Q: What is the target, and where does the binder sit on it?

A: It is an SH3b domain-containing protein from Streptomyces, possibly just one domain of it. The binder, a 121-residue nanobody, sits against a patch of strands and neighbouring loops. All structures and binding outcomes here are computational estimates, and none has been measured.

Q: These are the starting sequences, each numbered sequentially rather than by an antibody scheme.

Target: MWAAVALPLLAGSAILTAAPSAGAATTGTAACTHPSWRDVDTGTGYLLNRDGSAPLRSGPNAECSTNITVFSGRLSYDCYVVNSAGNTWTHAQYDDTGTRGWIWDGNLNDGGAQTPC

Binder: QVQLVESGGGLVQAGGSLRLSCAASGFDVGRVHIHWYRQAPGKEREWVAAIFRGKSVPHYADSVKGRFTISRDNAKNTVYLQMNSLKPEDTAVYYCNVRYWSADLLLYMYWGQGTQVTVSS

Modelled complex:
């Protein structure tokens, strides 16, 4: 079952987490987890698609509820985790509102925080 | 043309070791996210380990931490999975996977063909 796959991230007003978990264990609806986090990364970043949006979620999974939708403003990184599917998610603050949450690193222009939680 | 070729699988006794290789061509392994996944018969594919572009440390699934080590050799354009203290539960086809995102938001992802690892009790 071998194929190279190119999966476009949607450019537009909404970027769903496009981390489609290709090859990841999607054992039904994974429960949303809430890992510990620490403010230990000094990095900042923006959405890769500066004209789009992405959810800042309550946990590092696509099934987690959205705390706030982020747009072109700056994100201040805290740290990152790797979820059970093998995807990296950054804990960050959306500076325009001060809201914190988890964002999939594929949505970020620089790939997200460099420091693990 | 992008290609990933896994090798190094085989039959091994429990407690033994194997080293898997993933030889890449058509791209530079130092510029992508590198993963190992595995799939046992009748089970869903499971993430095992990764080296992420831009992250400082490799990462492992809990089931393999302390036993498996992912590494890469940029000069040989090859990724390795050193598997120690093997258990029958590690029996699976092991797949190399690479991915990266372009500036135009396209995800590029490639899978190898897999290599069978069988751990006898």
């Amino acid at each position: 079952m071998w194929a190279a796959v190119a999966l476009p991230l949607l450019a537009g007003s909404a970027i769903l987490t496009a981390a489609p978990s290709a090859g990841a264990a999607t054992t039904g609806t994974a429960a949303c987890t809430h890992p510990s986090w620490r403010d230990v990364d000094t990095g900042t970043g923006y959405l890769l698609n500066r004209d789009g949006s992405a959810p800042l979620r309550s946990g590092p999974n696509a099934e987690c509820s959205t705390n706030i939708t982020v747009f072109s403003g700056r994100l201040s990184y805290d740290c990152y985790v790797v979820n059970s599917a093998g995807n990296t998610w950054t804990h960050a603050q959306y500076d325009d509102t001060g809201t914190r949450g988890w964002i999939w690193d594929g949505n970020l222009n620089d790939g997200g925080a460099q420091t693990p939680c | 043309q992008v290609q990933l070729v896994e090798s190094g699988g085989g039959l091994v006794q429990a407690g033994g070791s194997l080293r898997l290789s993933c030889a890449a061509s058509g791209f530079d392994v130092g510029r992508v996210h590198i993963h190992w996944y595995r799939q046992a018969p009748g089970k869903e594919r499971e993430w095992v380990a990764a080296i992420f572009r831009g992250k400082s440390v490799p990462h492992y699934a809990d089931s393999v931490k302390g036993r498996f080590t992912i590494s890469r050799d940029n000069a040989k354009n090859t990724v390795y999975l050193q598997m120690n203290s093997l258990k029958p539960e590690d029996t699976a086809v092991y797949y190399c996977n690479v991915r990266y995102w372009s500036a135009d938001l396209l995800l590029y992802m490639y899978w190898g063909q897999g290599t069978q690892v069988t751990v006898s009790s």

What touches what?

A: The binder's framework residues Tyr37 and Trp47 meet the target around Ala85. In CDR2, Phe52, Lys55 and His59 cover target Tyr80, Val82 and Thr88, while in CDR3, Trp101 lies on target Trp104. This design is the first template, meaning the best so far, on which each candidate is built and against which it is judged.

Q: Is the candidate with binder swaps His59 to Gln and Leu105 to Phe predicted to bind worse than the template?

A: Yes, much worse. His59 hydrogen-bonds to target Tyr80 and rests against it and Val82, while Leu105 lies against target Leu48 and Asn49. Gln lacks the flat ring and Phe adds bulk, so either could disturb the fit. The candidate has no reliable pose to show which.

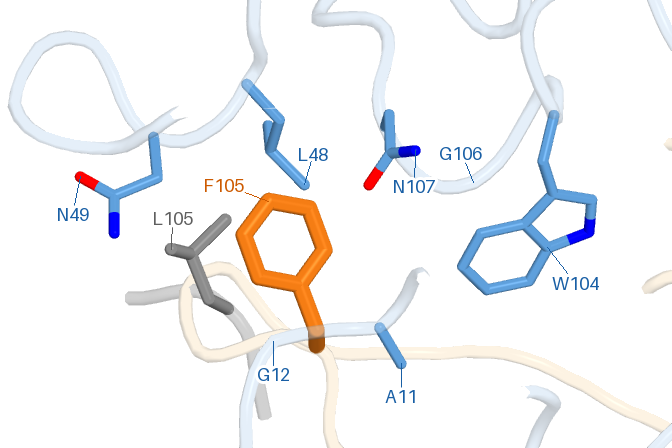
Binder Leu105 to Phe near target Leu48 and Asn49, with the old side chain gray, the new one orange and target residues blue. Here and below, any dashes link polar atoms that lie close in one sampled model; the text goes by what most predictions agree on, which may be fewer bonds.

Q: Suppose someone swaps Phe52 to Trp, along with Leu105 to Phe. Is that a predicted upgrade?

A: No, a steep downgrade, again without a trustworthy pose. Phe52 fits against target Val82, Gly86 and Thr88, where a double ring may be too large. However, both losing candidates carry Phe105, which is also suspect.

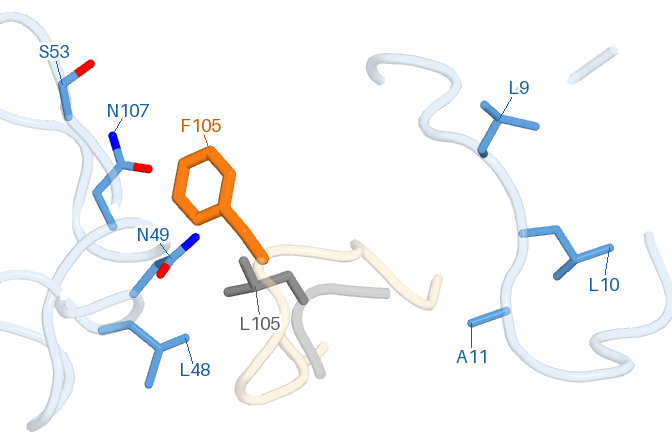
Binder Leu105 to Phe near target Leu48, Asn49 and Asn107.

Q: Following Lys55 to Phe, Leu105 to Pro and Leu106 to Gln, how does modelled binding compare with the template?

A: It is far weaker, and the placement is uncertain. Lys55 lays its chain along target Tyr80 and Thr88, forms a salt bridge with Asp105, and hydrogen-bonds to the backbone of Gly111 and Ala113. Phe can make none of those polar links. Proline may also bend CDR3, whereas Leu106 has no lasting contact to lose.

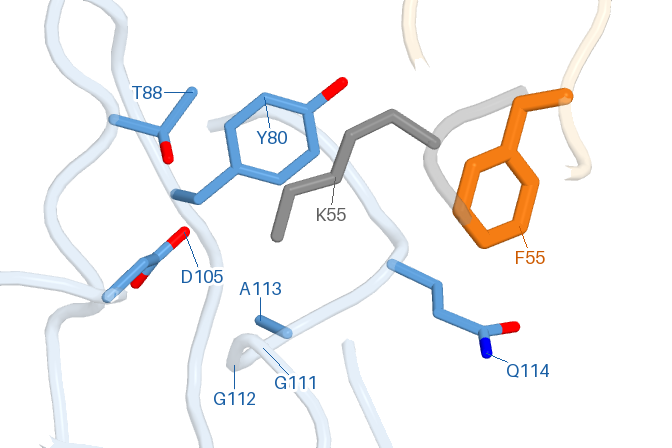
Binder Lys55 to Phe, overlaid on the template's pose, near target Tyr80, Thr88 and Asp105.

Q: Tell me what Phe52 to Leu with Leu107 to Ile does to predicted affinity.

A: It lowers it sharply, leaving no dependable pose. Leu107 only grazes target Pro8, so position 52 is the likelier cause. Leu stays hydrophobic but lacks a broad ring face to lay over the target's strands.

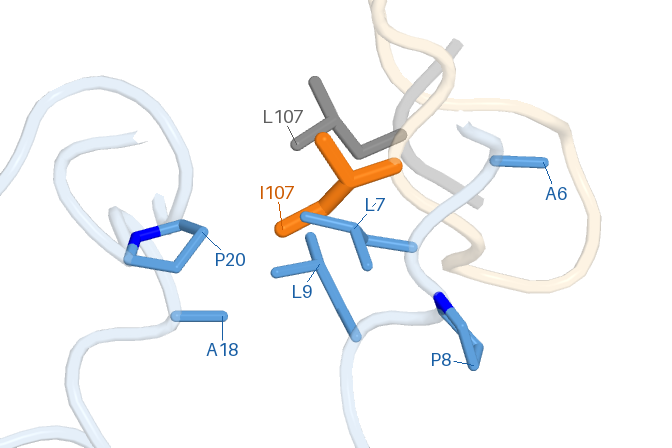
Binder Leu107 to Ile, overlaid on the template's pose, near target Leu7, Pro8 and Leu9.

Q: Rate Ser56 to Ala, His59 to Tyr and Ser102 to Lys, together, as positive, negative or null for affinity.

A: Strongly negative, by prediction, and no clear pose emerges. The serines only brush target Gln114 and Leu48. The longer Tyr may be unable to reproduce the His59 hydrogen bond to target Tyr80, though the other swaps could contribute.

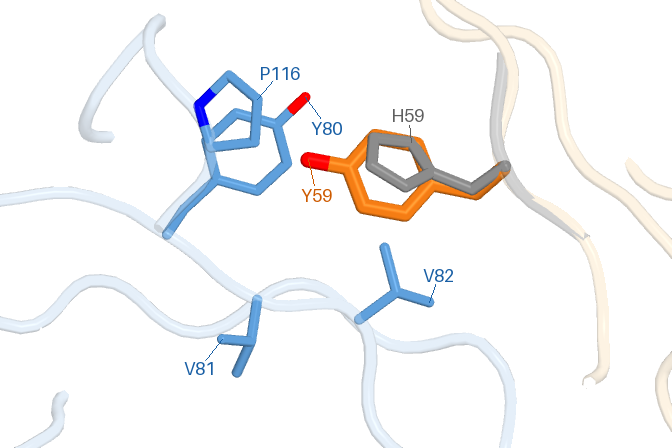
Binder His59 to Tyr, overlaid on the template's pose, near target Tyr80 and Val82.

Q: Is the candidate with Gly54 to His, Trp101 to Tyr and Tyr110 to Arg expected to bind worse than the template?

A: No, better, and it becomes the template. Gly54 hardly reaches target Gln114, but His54 settles against Asp110 and Gly111 and makes a backbone hydrogen bond to Gln114. Tyr101 keeps the aromatic contact with target Trp104 and Gly106. Arg110 skims target Val5, where Tyr had no regular contact. The pose also shifts, bringing binder Phe27 and Tyr108 onto target Trp2. His54 is a plausible contributor, but no swap is tested alone.

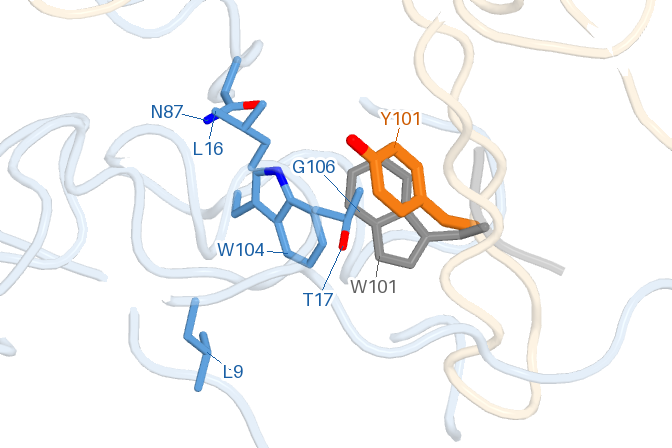
Binder Trp101 to Tyr near target Trp104 and Gly106.

Q: Would swapping in Phe52 to Gly and Lys55 to Tyr be an upgrade in the predictions?

A: No, a major downgrade, with no convincing pose. Gly removes the ring covering target Val82, Gly86 and Thr88, and Tyr removes the charge paired with target Asp105. Either loss might be enough.

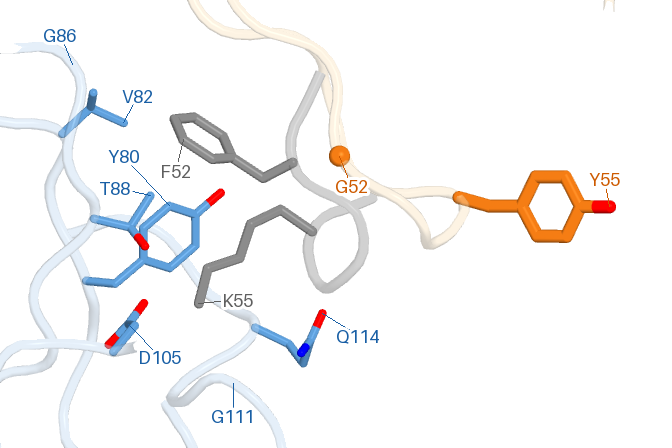
Binder Lys55 to Tyr and Phe52 to Gly, overlaid on the template's pose, near target Tyr80, Val82, Thr88 and Asp105.

Q: After Gly26 to Trp, His54 to Arg and Ala103 to Phe, how does computed binding compare?

A: It is far poorer, and the pose is unresolved. Arg might seem suited to target Asp110, but it replaces a compact ring already fitted against that loop. Phe could crowd target Leu48, which Ala103 touches. Gly26 has no stable target contact, though Trp might strain CDR1.

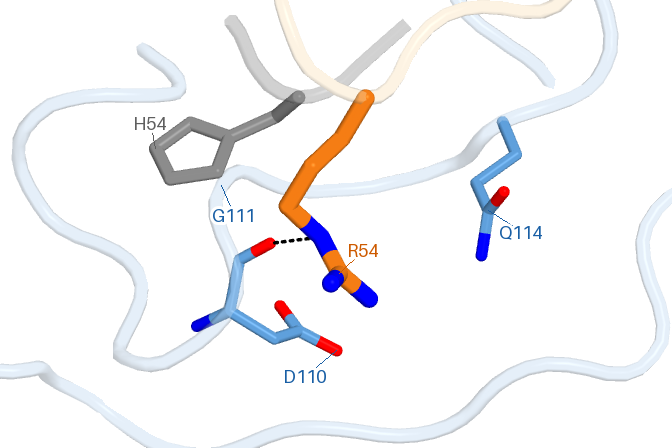
Binder His54 to Arg near target Asp110, Gly111 and Gln114.

Q: What do Phe27 to Leu and Leu107 to Thr do to expected affinity?

A: They raise it, and both carry into the new template. The pose moves, and binder positions 27, in CDR1, and 108 leave target Trp2. Position 107 trades a backbone hydrogen bond with target Val5 for packing against Leu16. These contacts don't readily explain the gain, but they suggest Trp2 is dispensable.

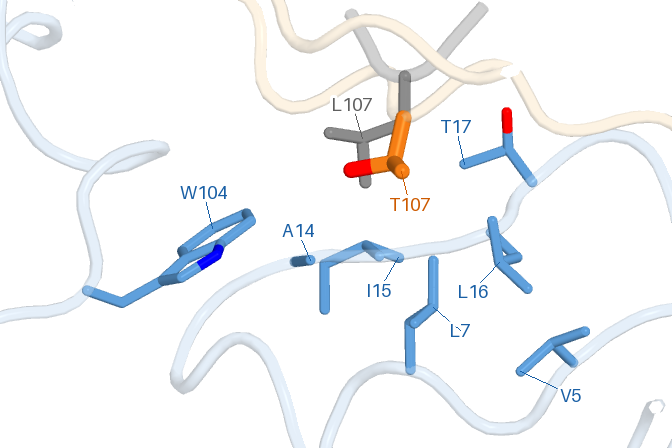
Binder Leu107 to Thr near target Val5 and Leu16.

Q: Positive, negative or null: Ser56 to Asn with Tyr101 to Asn?

A: Heavily negative, the predictions say. Position 56 just brushes target Gln114 either way. As the pose shifts, Asn101 loses target Trp104 and scarcely reaches Gly106. Trp and Tyr both cover that surface, so a small polar amide probably leaves it too exposed.

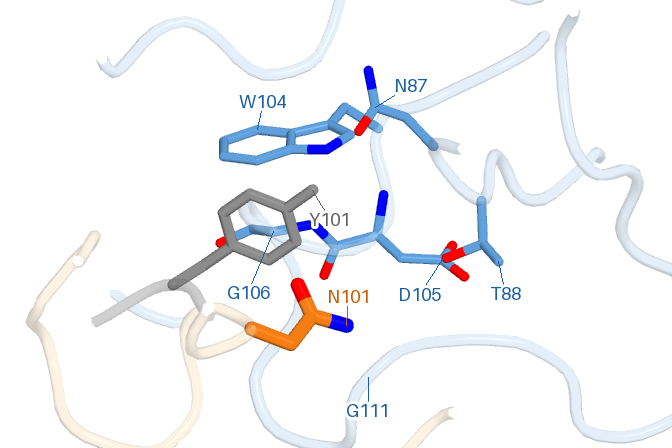
Binder Tyr101 to Asn near target Trp104 and Gly106.

Q: Is the candidate with Lys55 to Asp and Thr107 to Phe a worse binder in the model?

A: Yes, far worse, with no credible pose. Asp puts a negative charge where Lys pairs with target Asp105, and it cannot donate the hydrogen bonds to the target's backbone. Phe107 may also be too bulky where Thr meets target Leu16.

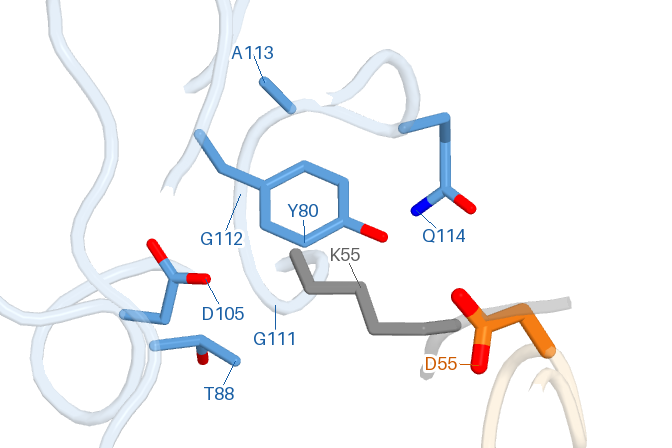
Binder Lys55 to Asp, overlaid on the template's pose, near target Asp105, Gly111 and Ala113.

Q: Suppose Phe52 goes to Tyr and Leu106 to Gly. Is that an expected upgrade?

A: Yes, an upgrade, and this candidate takes over as template. Tyr52 keeps the ring on target Val82, Gly86 and Thr88 and adds a hydrogen bond to the Gly86 backbone. Gly106 gives up only a faint touch on target Ile15. The new bond is an appealing explanation, although the pose shifts and a more flexible CDR3 could also help.

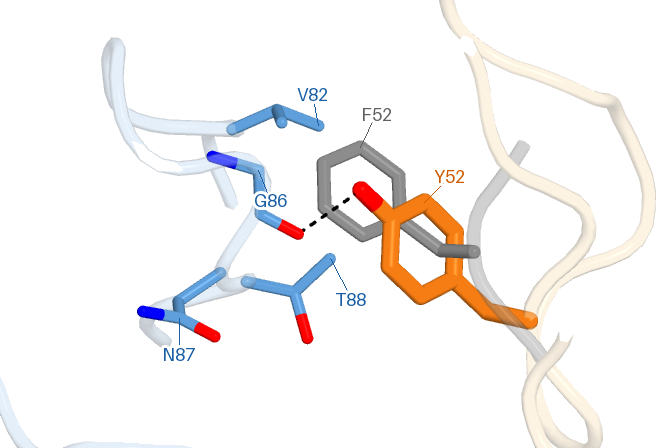
Binder Phe52 to Tyr near target Val82, Gly86 and Thr88.

Q: With Lys55 to Trp and Gly106 to Phe, how does predicted binding compare with the template?

A: It is much weaker, and no pose can be trusted. Gly106 has no consistent target contact, so suspicion falls mainly on Trp55. It offers hydrophobic surface, but no charge for target Asp105 and no slim, flexible reach toward Gly111 and Ala113.

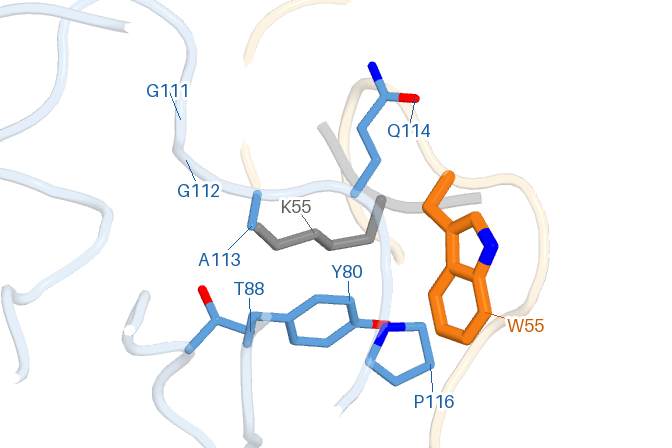
Binder Lys55 to Trp near target Tyr80, Thr88, Gly111 and Ala113.

Q: Tell me what Arg99 to Tyr and Ser102 to Gln do to computed affinity.

A: They lower it greatly. Arg99, at the base of CDR3, hydrogen-bonds to target Asn87, which Tyr only grazes. Position 102 stays at the fringe of target Leu48. In the shifted pose, binder His35 gains target Gly86 and Tyr101 gains Leu48, but this apparently does not make up for the lost bond.

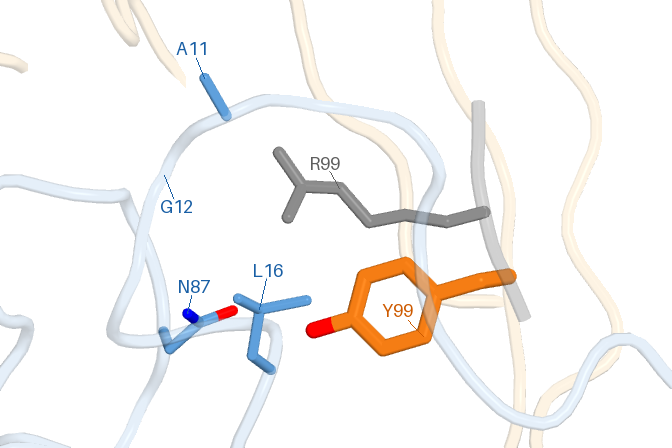
Binder Arg99 to Tyr near target Asn87.

Q: How would you rate Tyr52 to Ile with Ser102 to Thr for affinity?

A: Very negative, most likely, going by the model. The pose moves, and Ile52 keeps only target Thr88, losing Val82, Gly86 and the hydrogen bond. Thr102, like Ser, hardly meets target Leu48. As with Leu, hydrophobicity at 52 seems insufficient without the ring.

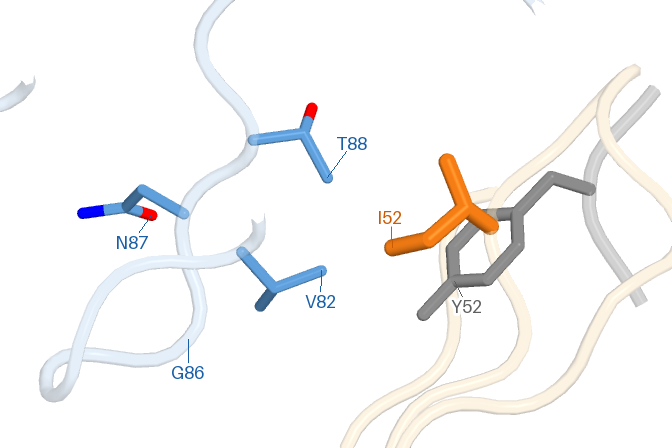
Binder Tyr52 to Ile near target Val82, Gly86 and Thr88.

Q: Is the candidate with Arg31 to Phe and Asp104 to Tyr predicted to be worse than the template?

A: No, about equivalent, so the template stays. Neither CDR1 position 31 nor CDR3 position 104 holds a contact with the target before or after, despite a shift in pose. The added rings seem to have nothing to rest on.

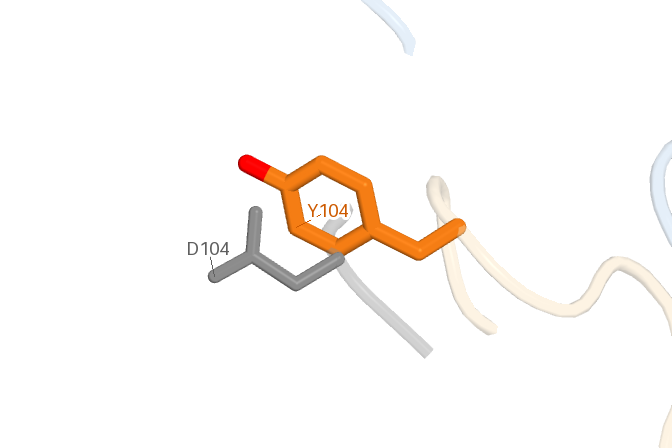
Binder Asp104 to Tyr, with no target residue close enough to draw.

Q: Which design comes out best overall?

A: The one carrying Phe27 to Leu, Phe52 to Tyr, Gly54 to His, Trp101 to Tyr, Leu106 to Gly, Leu107 to Thr and Tyr110 to Arg. It is predicted to bind far better than the start, with a confidently modelled interface.

Its sequence is: QVQLVESGGGLVQAGGSLRLSCAASGLDVGRVHIHWYRQAPGKEREWVAAIYRHKSVPHYADSVKGRFTISRDNAKNTVYLQMNSLKPEDTAVYYCNVRYYSADLGTYMRWGQGTQVTVSS

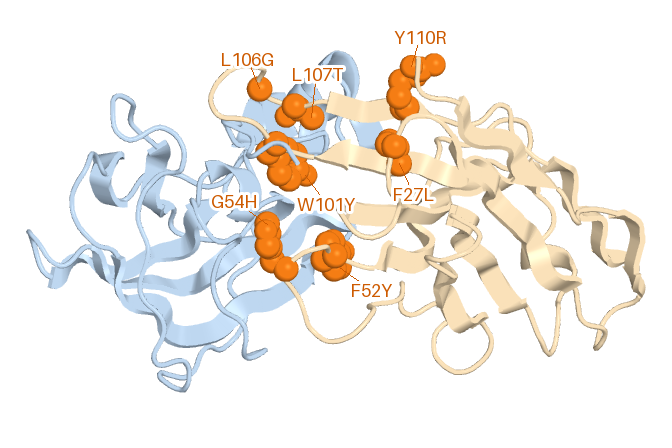
The whole final complex, with the target pale blue, the binder pale orange and the side chains that differ from the start as orange spheres.

Q: What does this target want from a binder?

A: The predictions favor an interface centred on CDR2. That means Tyr52 over target Val82, Gly86 and Thr88, His54 against the Asp110 loop, Lys55 pairing with Asp105 and the nearby backbone, and His59 bonding to Tyr80. In CDR3 they favor Arg99 for target Asn87, an aromatic at 101 for Trp104, and a small Ala103 beside Leu48. Framework Tyr37 and Trp47 hold the target's Ala85 region throughout the best design's interface, though neither is varied.

Because the swaps come in groups, these preferences are inferences. The predictions argue against replacing Lys55 with an aromatic or acidic residue, removing or enlarging the ring at 52, replacing His59 or Arg99, and shrinking 101 to a small polar side chain.